# Mutating an antibody Fv against a helix-turn-helix regulator

The starting design was an antibody Fv modelled against a helix-turn-helix transcriptional regulator from Comamonadaceae, possibly a single domain of that protein.

Target sequence: MQATQQDRQQPVRLEDVRQVGARIGRSKSWIHAAIKRGEFPAALRLSTRCTRWKSTDVDQWIEAQFSGMEAK

Starting design: VH: DVQLVESGGGLVQPGGSRKLSCAASGFTFGSSLMHWVRQAPEMGLEWVAYIYSLGNAAYYGDTVKGRFTISRDNPKNTLFLQMTSLRSEDTAMYYCARVEKIGIVRIFAMGYWGQGTSVTVSS VL: NIMLTQSPSSLAVSAGERVTMSCKSTQSLYNRNLLKEFFAWYQQKPGQSPKLLIYWASTRYSGVPDRFTGSGSGTDFTLTINSVQPEDLAVYYCHQAYRGSTFGGGTKLEIK

Folding the sequences together gives this model.
Amino acid sequence: MQATQQDRQQPVRLEDVRQVGARIGRSKSWIHAAIKRGEFPAALRLSTRCTRWKSTDVDQWIEAQFSGMEAK
Amino acid sequence: DVQLVESGGGLVQPGGSRKLSCAASGFTFGSSLMHWVRQAPEMGLEWVAYIYSLGNAAYYGDTVKGRFTISRDNPKNTLFLQMTSLRSEDTAMYYCARVEKIGIVRIFAMGYWGQGTSVTVSS
Amino acid sequence: NIMLTQSPSSLAVSAGERVTMSCKSTQSLYNRNLLKEFFAWYQQKPGQSPKLLIYWASTRYSGVPDRFTGSGSGTDFTLTINSVQPEDLAVYYCHQAYRGSTFGGGTKLEIK
Repeated sequence: MQATQQDRQQPVRLEDVRQVGARIGRSKSWIHAAIKRGEFPAALRLSTRCTRWKSTDVDQWIEAQFSGMEAK
Repeated sequence: DVQLVESGGGLVQPGGSRKLSCAASGFTFGSSLMHWVRQAPEMGLEWVAYIYSLGNAAYYGDTVKGRFTISRDNPKNTLFLQMTSLRSEDTAMYYCARVEKIGIVRIFAMGYWGQGTSVTVSS
Repeated sequence: NIMLTQSPSSLAVSAGERVTMSCKSTQSLYNRNLLKEFFAWYQQKPGQSPKLLIYWASTRYSGVPDRFTGSGSGTDFTLTINSVQPEDLAVYYCHQAYRGSTFGGGTKLEIK
């Protein structure tokens, strides 16, 4: 009898602003404005010209929209 | 294949307690927002609760708030509904349901539903 | 608290006819962060669990026949079945996910 198949761990991806924009239907400028307002997760700055988001941080923000929070 | 199997229903007296389980397989359970939805005999659908994928937040319908607790055990791929202070109006079929994700996009709708487990609250 | 009011409560039509049913919300269901209506339609056939038909107000879920069309925005939503088939006998529920979760009371569709 085989052991129960373990949940596949979804790999955490590092997404650039274009990939994030595609997931949430928003422009780069909107994303950066939302960060300034504290309404979107801050990017990870990997270098002076390399900013990324953990895919799981974007997932959690998207999930939080399910609580009915409105844009500010 | 995605499967959601509810269990733990049955007959219970008013004021009693019951814990429902929903066993999940065929998808990454720990990445999914989950619902409980109920349907009284010959009645419409009523939302009971939902819980975020990490179990860090949960929300309840007004008719069950304070009496029911939704929880999850992600390592065991199991969703729970702990019901207390049961009333006759809690008599229903209880479904668990998964919020869908189409590719990388979450659609905020329940694409997969279990077959339900029946709870009857009767003296 | 968001309430959803469905109309009519029931209707009966002949196969091949066009059917329209309505769902009205007490508040707008438009999420400004994602630019989507947090509104869906579900079908429940006798003795079965509900099945998702339409999400984001107008997008058909995978496997749903194209005779099912969702429309509307904000507070007023419509489900249309262009040419009703015998297997469409069901109760149809609208649903909002904008704040918490709410179902409408349902529209029962019967085939003469």

The structures and binding effects described here all came from computation, not experiment. Numbering is sequential along each chain, and antibody residues are marked heavy or light.

The Fv sat around the end of a target helix and the loop following it. Target Phe66 lay among heavy Leu33, His35, Tyr50 and Phe108 and light Phe38 and Ala97. Target Glu63 accepted hydrogen bonds from heavy Ser53 and formed a salt bridge with heavy Arg106. In CDR-L1, light Asn33 and Leu34 rested against target Trp61 and Gln65, while the loop's backbone hydrogen-bonded to target Arg26.

Each variant was built from, and compared with, the best design so far, called the working design.

## Around target Phe66 and Glu63

Variant 1 combined heavy H35Y with light Y98P and ranked worse. Heavy Tyr35 still met target Phe66, and light Pro98, like the tyrosine before it, only grazed the target. However, heavy Tyr50 lost its hydrogen bond to the target Phe66 backbone, and heavy Phe108 left target Gln65. The larger ring or the rigid proline may have disturbed these neighbours.

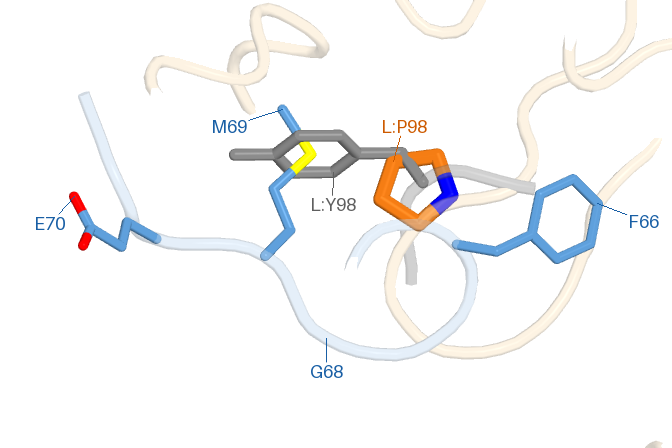
Light Y98P near target Phe66, Gly68 and Met69, with the old side chain gray, the new one orange and target residues blue. Only one of the repeated predictions is pictured each time, with dashes for its possible hydrogen bonds; the text follows the consensus of the predictions, so the two can differ.

Variant 2 carried heavy Y52R, S53T, I104E and R106Y, and predicted affinity increased. Heavy Arg52 extended the old packing on target Glu63 to Ala64, while heavy Thr53 kept serine's hydrogen bonds to Glu63 and added packing. Heavy Glu104 replaced a nonpolar contact on target Arg23 with salt bridges to Arg13 and Arg23, though it lay near the like-charged target Glu15. Heavy Tyr106 gave up a salt bridge but lay against target Ile62 and Glu63.

The pose shifted, bringing heavy Thr28 to target Gln9 and heavy Arg98 and Val99 to target Gln6. A closer fit around Glu63 may have helped, but no mutation was tested alone. All four entered the working design.

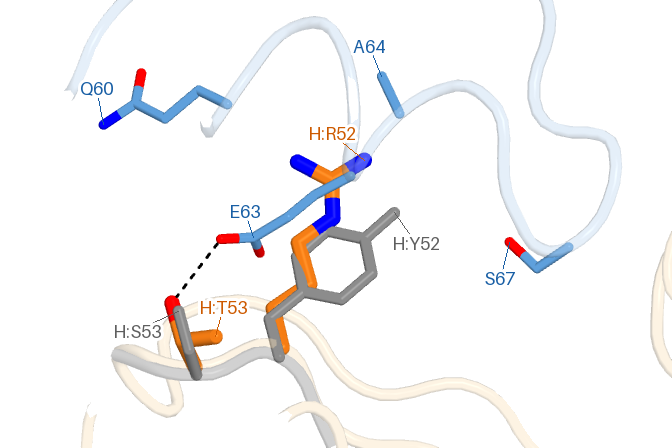
Heavy Y52R and S53T beside target Gln60, Glu63, Ala64 and Ser67.

## CDR-L1 and target Trp61 and Gln65

Variant 3, with light R32L, N33Y, L34V and L35I, gave a large predicted loss. The original stretch had bonded to target Arg26 and Gln65 and covered Ile24 and Trp61. The variant could not be placed reliably on the target, so its contacts were unknown. Rewriting consecutive residues may have changed the loop's shape.

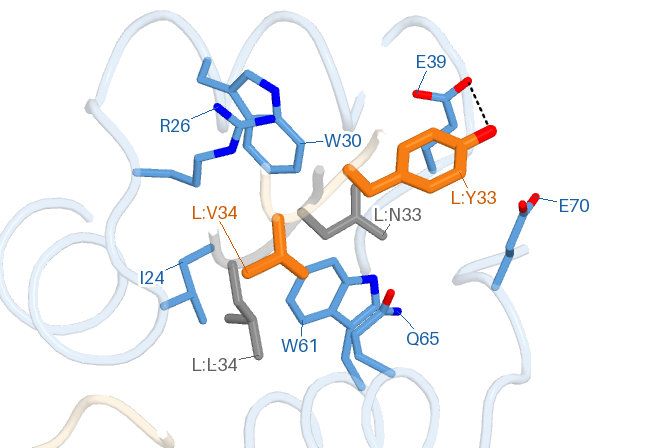
Light N33Y and L34V with target Ile24, Arg26, Trp61 and Gln65.

Heavy L33R, Y50S and Y106K with light N33G made variant 4, which ranked far worse. Again, no dependable pose emerged. The replaced side chains had contacted target Trp61, Ile62, Glu63, Gln65 and Phe66, so exchanging them for small or charged ones plausibly removed much of the central packing.

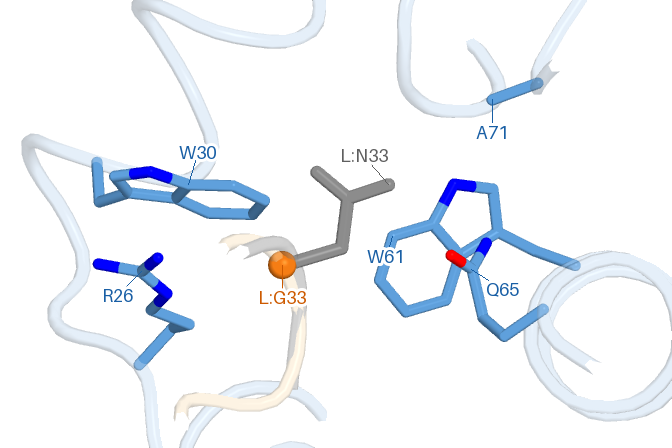
Light N33G, laid onto the earlier design's pose, near target Arg26, Trp61 and Gln65.

## CDR-H3 and target Ile62 and Arg23

In variant 5, heavy F108Y and light R99G reduced predicted binding. Heavy Tyr108 hydrogen-bonded to the backbone of target Ile62 but lost phenylalanine's packing against that residue. Light Gly99 gave up only faint contacts. The pose moved, and contacts with target Gln6 and Gln9 went. A hydroxyl may have suited this nonpolar spot poorly, even with a partner available.

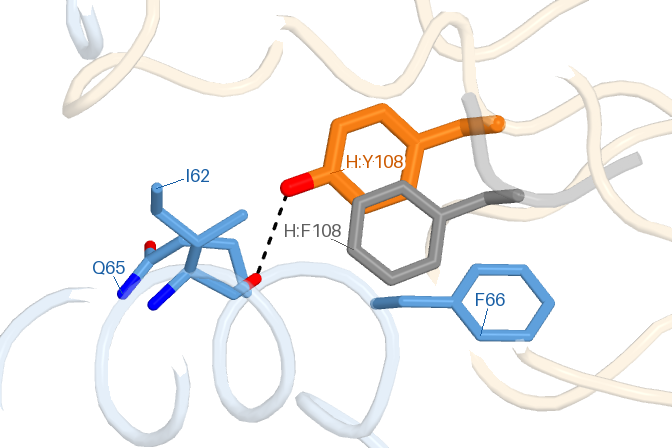
Heavy F108Y beside target Ile62, Gln65 and Phe66.

Variant 6 introduced heavy R98L and Y106I with light F38Y, for a predicted loss. Heavy Leu98 no longer reached target Gln6, and heavy Ile106 only brushed the helix where tyrosine had covered target Ile62 and Glu63. In the shifted pose, light Tyr38 met target Phe66 instead of Gln65. Isoleucine is hydrophobic, but it probably could not replace the broad face of a ring.

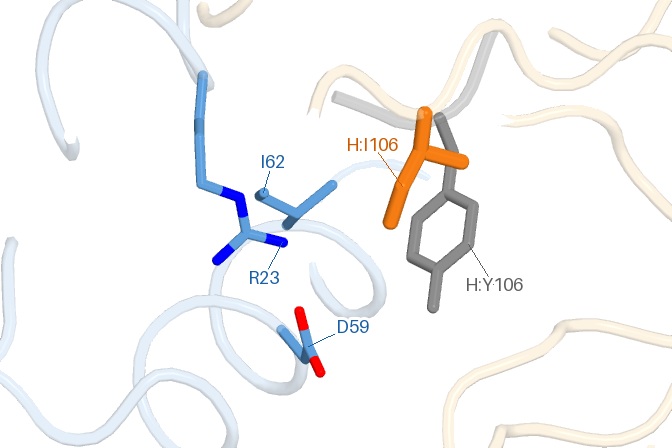
Heavy Y106I near target Arg23, Asp59 and Ile62, with the old binder laid onto the new pose.

With heavy E100P, G103L and E104S plus light Y98V, variant 7 left predicted binding essentially unchanged. Heavy Ser104 lost the salt bridges but kept the backbone hydrogen bond to target Arg23, and heavy Pro100 and Leu103 made no lasting contact. As the pose shifted, light Val98 gained a backbone bond with target Ser67, and heavy Arg52 paired with target Glu63. Either these gains compensated or the lost bridges mattered little. The mutations were not kept.

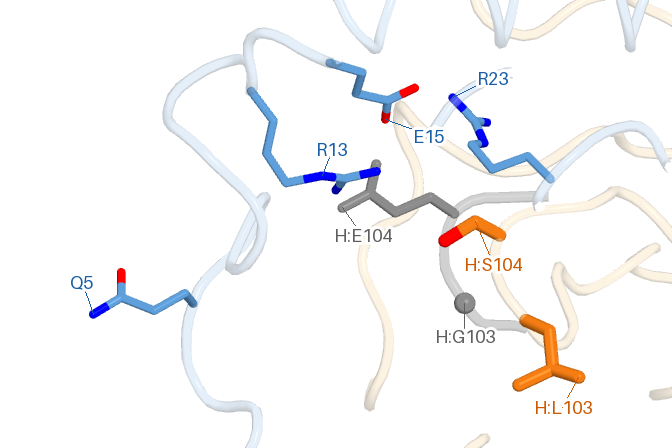
Heavy E104S and G103L with target Gln5, Arg13, Glu15 and Arg23.

Variant 8 paired heavy E104S with heavy F108Y, and predicted affinity decreased sharply. This time heavy Ser104 merely leaned on target Arg23, without the backbone bond. Heavy Tyr108 bonded to the target Ile62 backbone but left Gln65, and contacts with target Gln6 and Gln9 disappeared as the pose moved. Both variants carrying heavy Tyr108 had lost ground, which cast suspicion on it without isolating it.

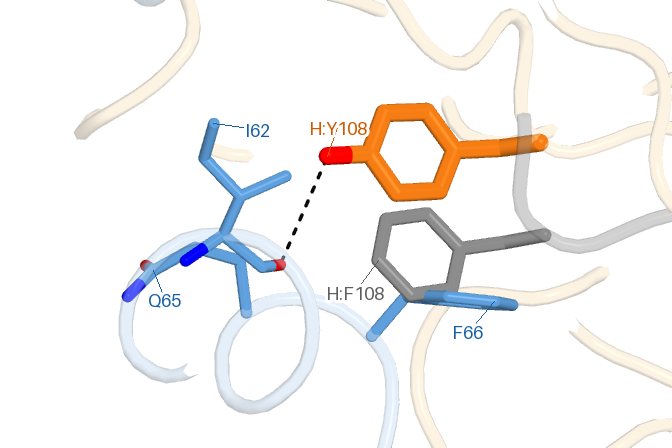
Heavy F108Y with target Ile62, Gln65 and Phe66.

## CDR-H2 and CDR-L1 along the target helix

Variant 9, heavy T53K with light N33T, ranked far worse. Heavy Lys53 formed a salt bridge with target Asp59 but gave up threonine's hydrogen bonds to Glu63. Light Thr33 kept its packing and its backbone bond to target Arg26, yet lost asparagine's hydrogen bond to Gln65. A new charge pair apparently could not make up for short, well-placed polar side chains.

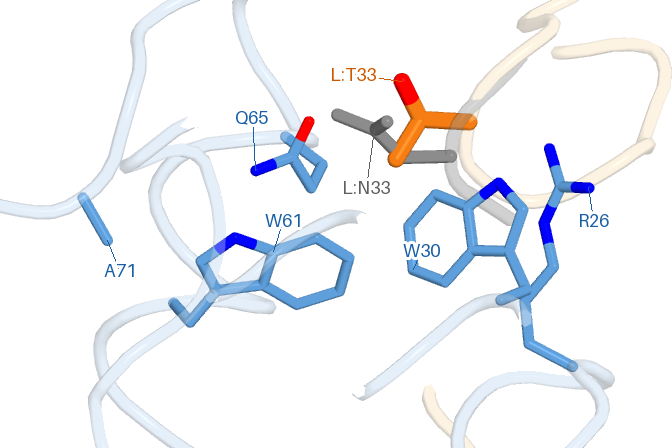
Light N33T among target Arg26, Trp30, Trp61 and Gln65.

Variant 10 took heavy Y50F and R52W with light N33P and R99Y, and predicted binding was greatly reduced. Its placement was too uncertain to interpret. Proline has neither a backbone NH nor a side-chain amide, so it may have disrupted the bonds light Asn33 had made to target Arg26 and Gln65. The other mutations could also have contributed.

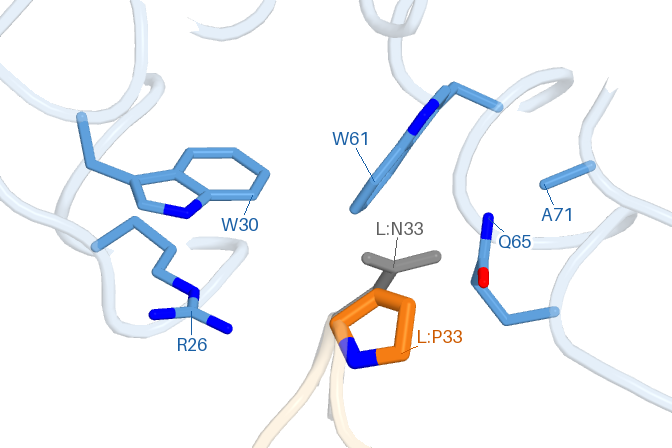
Light N33P with target Arg26, Trp30, Trp61 and Gln65.

Heavy Y59F and E100S with light L35Q and F38S brought variant 11 a large predicted loss. The pose shifted, and heavy Phe59 slid from target Met69 towards Glu70 and Ala71, while heavy Ser100 stayed clear of the target. Light Gln35 added hydrogen bonds to target Gly25 and Arg26, but light Ser38 lost the ring's contact with Gln65. The lost packing may have outweighed the polar gains.

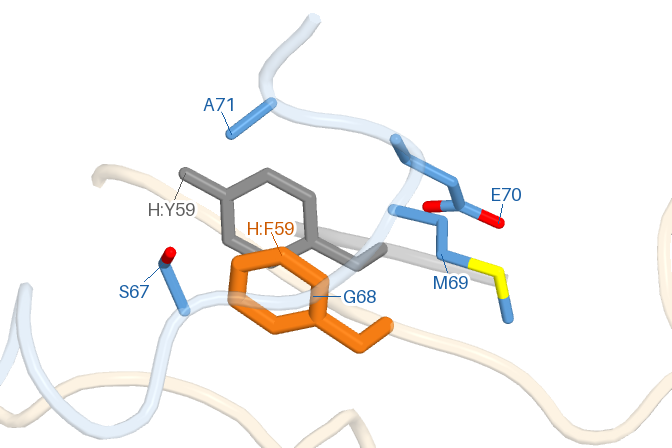
Heavy Y59F beside target Ser67, Met69, Glu70 and Ala71.

Variant 12 carried heavy K101H with light L34I and G100N, and predicted affinity decreased. Light Ile34 touched only target Trp61, whereas leucine had also reached Ile24 and Gln65, suggesting that side-chain shape mattered here. Heavy His101 lost contact with target Gln6, and light Asn100 lacked glycine's backbone bond with target Ser67.

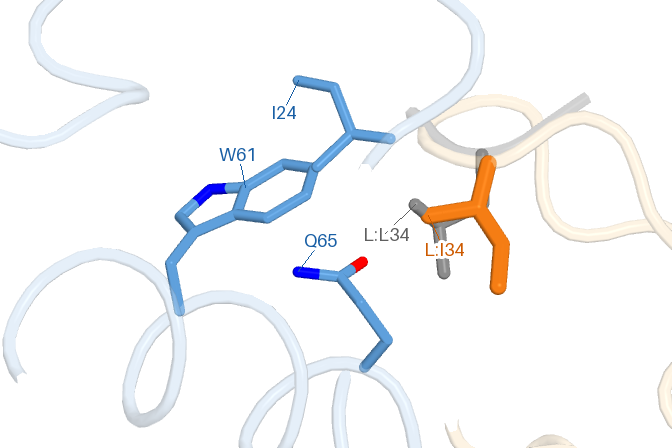
Light L34I with target Ile24, Trp61 and Gln65.

Variant 13, comprising heavy S32A and Y50Q and light L35F, ranked far worse. Heavy Ala32 could not keep serine's hydrogen bond to target Gln6. In the altered pose, heavy Gln50 lay against target Met69 instead of Phe66, while light Phe35 still met target Arg26. Losing the aromatic contact with Phe66 was one plausible cause.

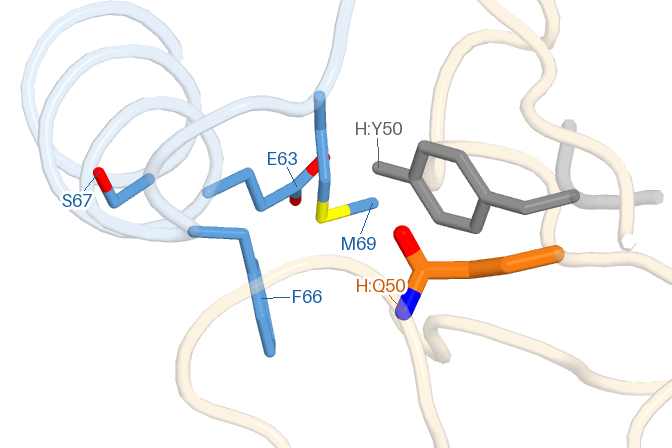
Heavy Y50Q near target Glu63, Phe66, Ser67 and Met69.

## The target's N-terminal segment

In variant 14, heavy R98K and E104R with light S62D left predicted binding about the same. Heavy Arg104 reversed the charge, pairing with target Glu15 while lying near the like-charged Arg13 and Arg23. Its backbone bond to Arg23 survived. Heavy Lys98 traded target Gln6 for a salt bridge with Asp7, and light Asp62 made no stable contact. The target's mixed charges may explain why either sign was tolerated at heavy position 104. The working design stayed as it was.

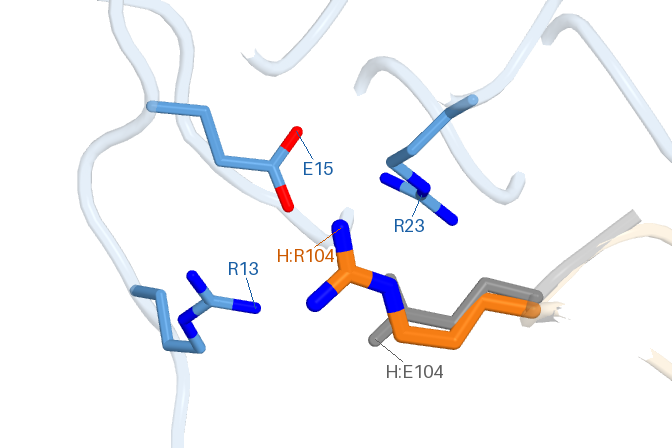
Heavy E104R beside target Arg13, Glu15 and Arg23.

Variant 15 joined heavy T28I to light F38V and showed a large predicted loss. Heavy Ile28 lay along target Arg8, Gln9 and Gln10 but lacked threonine's hydrogen bonds to the target backbone. Light Val38 fell short of target Gln65, and the pose shifted. Either the missing hydroxyl or the missing ring could have been responsible.

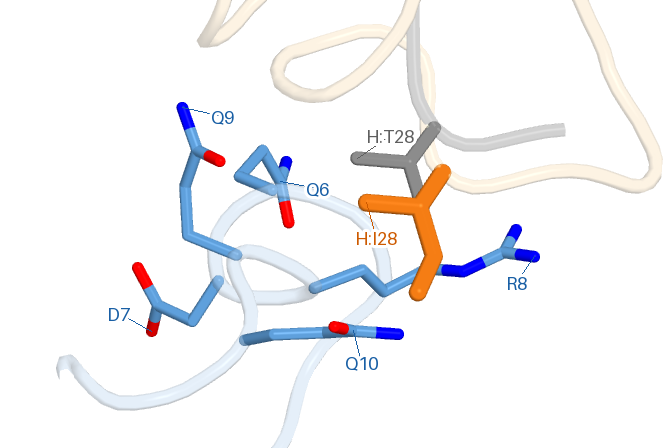
Heavy T28I along target Gln6 through Gln10.

## The heavy chain and the target's C-terminal loop

Variant 16 contained heavy Y50F and R52Y with light F38W, and predicted affinity decreased steeply. The replaced residues had contacted target Glu63 through Phe66, but no trustworthy pose showed what became of those contacts. Smaller and larger replacements for light Phe38 had now both accompanied losses, hinting at a narrow size preference.

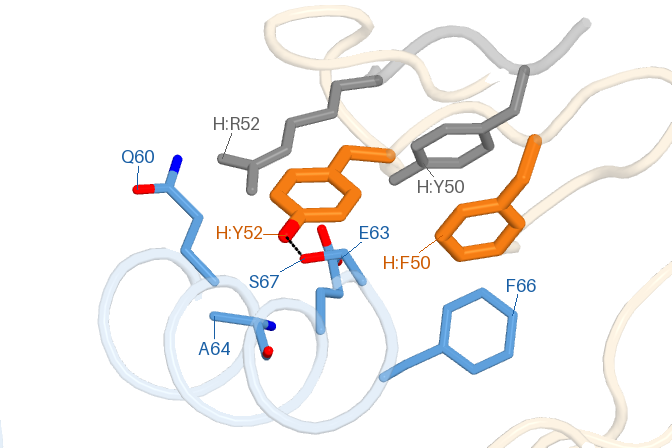
Heavy R52Y and Y50F with target Gln60, Glu63, Ala64 and Phe66.

Variant 17 contained heavy F27Y, H35I and E100D, and predicted binding improved. None of the new side chains consistently touched the target, and heavy Ile35 gave up histidine's contact with target Phe66. The pose shifted, however, so that heavy Leu33 and Val99 met Phe66 and heavy Tyr50 regained its bond to that residue's backbone. Contacts with target Gln6 were lost. The benefit may therefore have been indirect, through better seating of Phe66. All three mutations joined the working design.

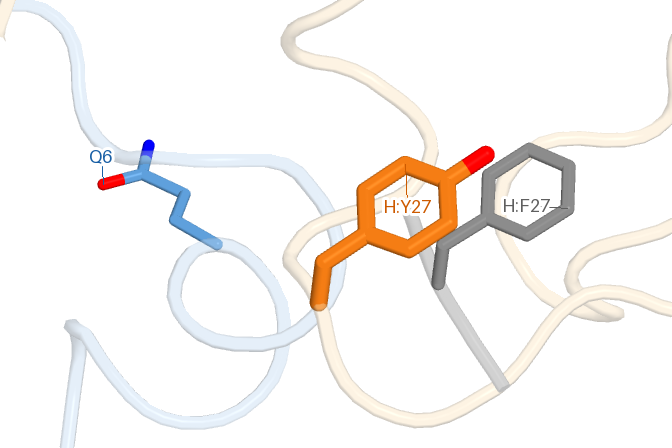
Heavy F27Y shown with target Gln6.

Variant 18 added heavy A57K and G103E and ranked better. Heavy Lys57 reached target Glu70 to form a salt bridge where alanine had made no contact, while heavy Glu103 stayed off the target. With another shift in pose, heavy Tyr27 met target Asp7, heavy Tyr50 met target Met69, and heavy Arg52 bonded to the target Gln60 backbone. The new charge pair was a plausible contributor, though it was not tested alone. Both mutations were kept.

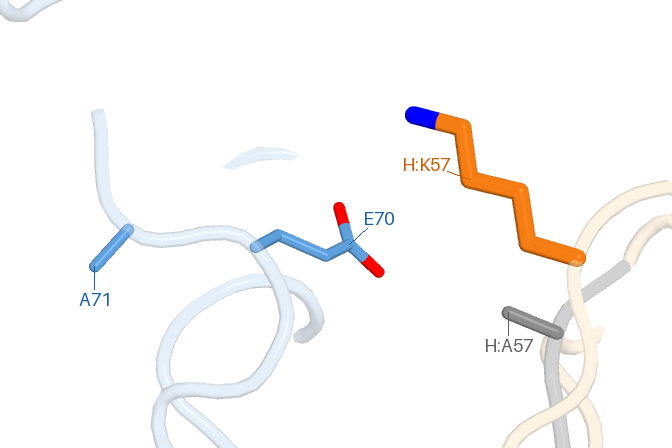
Heavy A57K beside target Glu70 and Ala71.

## The interface as a whole

Variant 18 was the best design overall and ranked far better than the start, with a confidently predicted interface. It carried heavy F27Y, H35I, Y52R, S53T, A57K, E100D, G103E, I104E and R106Y, and its light chain was unchanged.

Final design: VH: DVQLVESGGGLVQPGGSRKLSCAASGYTFGSSLMIWVRQAPEMGLEWVAYIRTLGNKAYYGDTVKGRFTISRDNPKNTLFLQMTSLRSEDTAMYYCARVDKIEEVYIFAMGYWGQGTSVTVSS VL: NIMLTQSPSSLAVSAGERVTMSCKSTQSLYNRNLLKEFFAWYQQKPGQSPKLLIYWASTRYSGVPDRFTGSGSGTDFTLTINSVQPEDLAVYYCHQAYRGSTFGGGTKLEIK

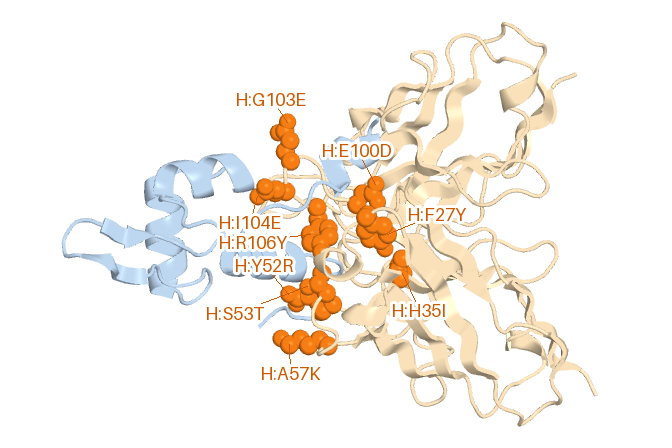
The final complex, with the target pale blue, the binder pale orange and side chains that differ from the start as orange spheres.

Because mutations always came in groups, preferences at single positions remained inferences. Around target Ile62, Gln65 and Phe66, the predictions favored aromatic side chains: tyrosine at heavy 50 and 106, and phenylalanine at heavy 108 and light 38. Facing target Glu63 and Glu70, they favored hydrogen-bond donors and positive charge, supplied by heavy Arg52, Thr53 and Lys57. Against target Arg26, Trp61 and Gln65, they favored the original CDR-L1, with an amide at light Asn33 and leucines at light 34 and 35.

Heavy position 104 appeared tolerant of different charges when its backbone bond to target Arg23 persisted, and contacts with target Gln6 were a poor guide to ranking. The predictions argued against reshaping CDR-L1, resizing light Phe38, adding a hydroxyl to heavy Phe108, or giving up central aromatic packing for extra polar contacts.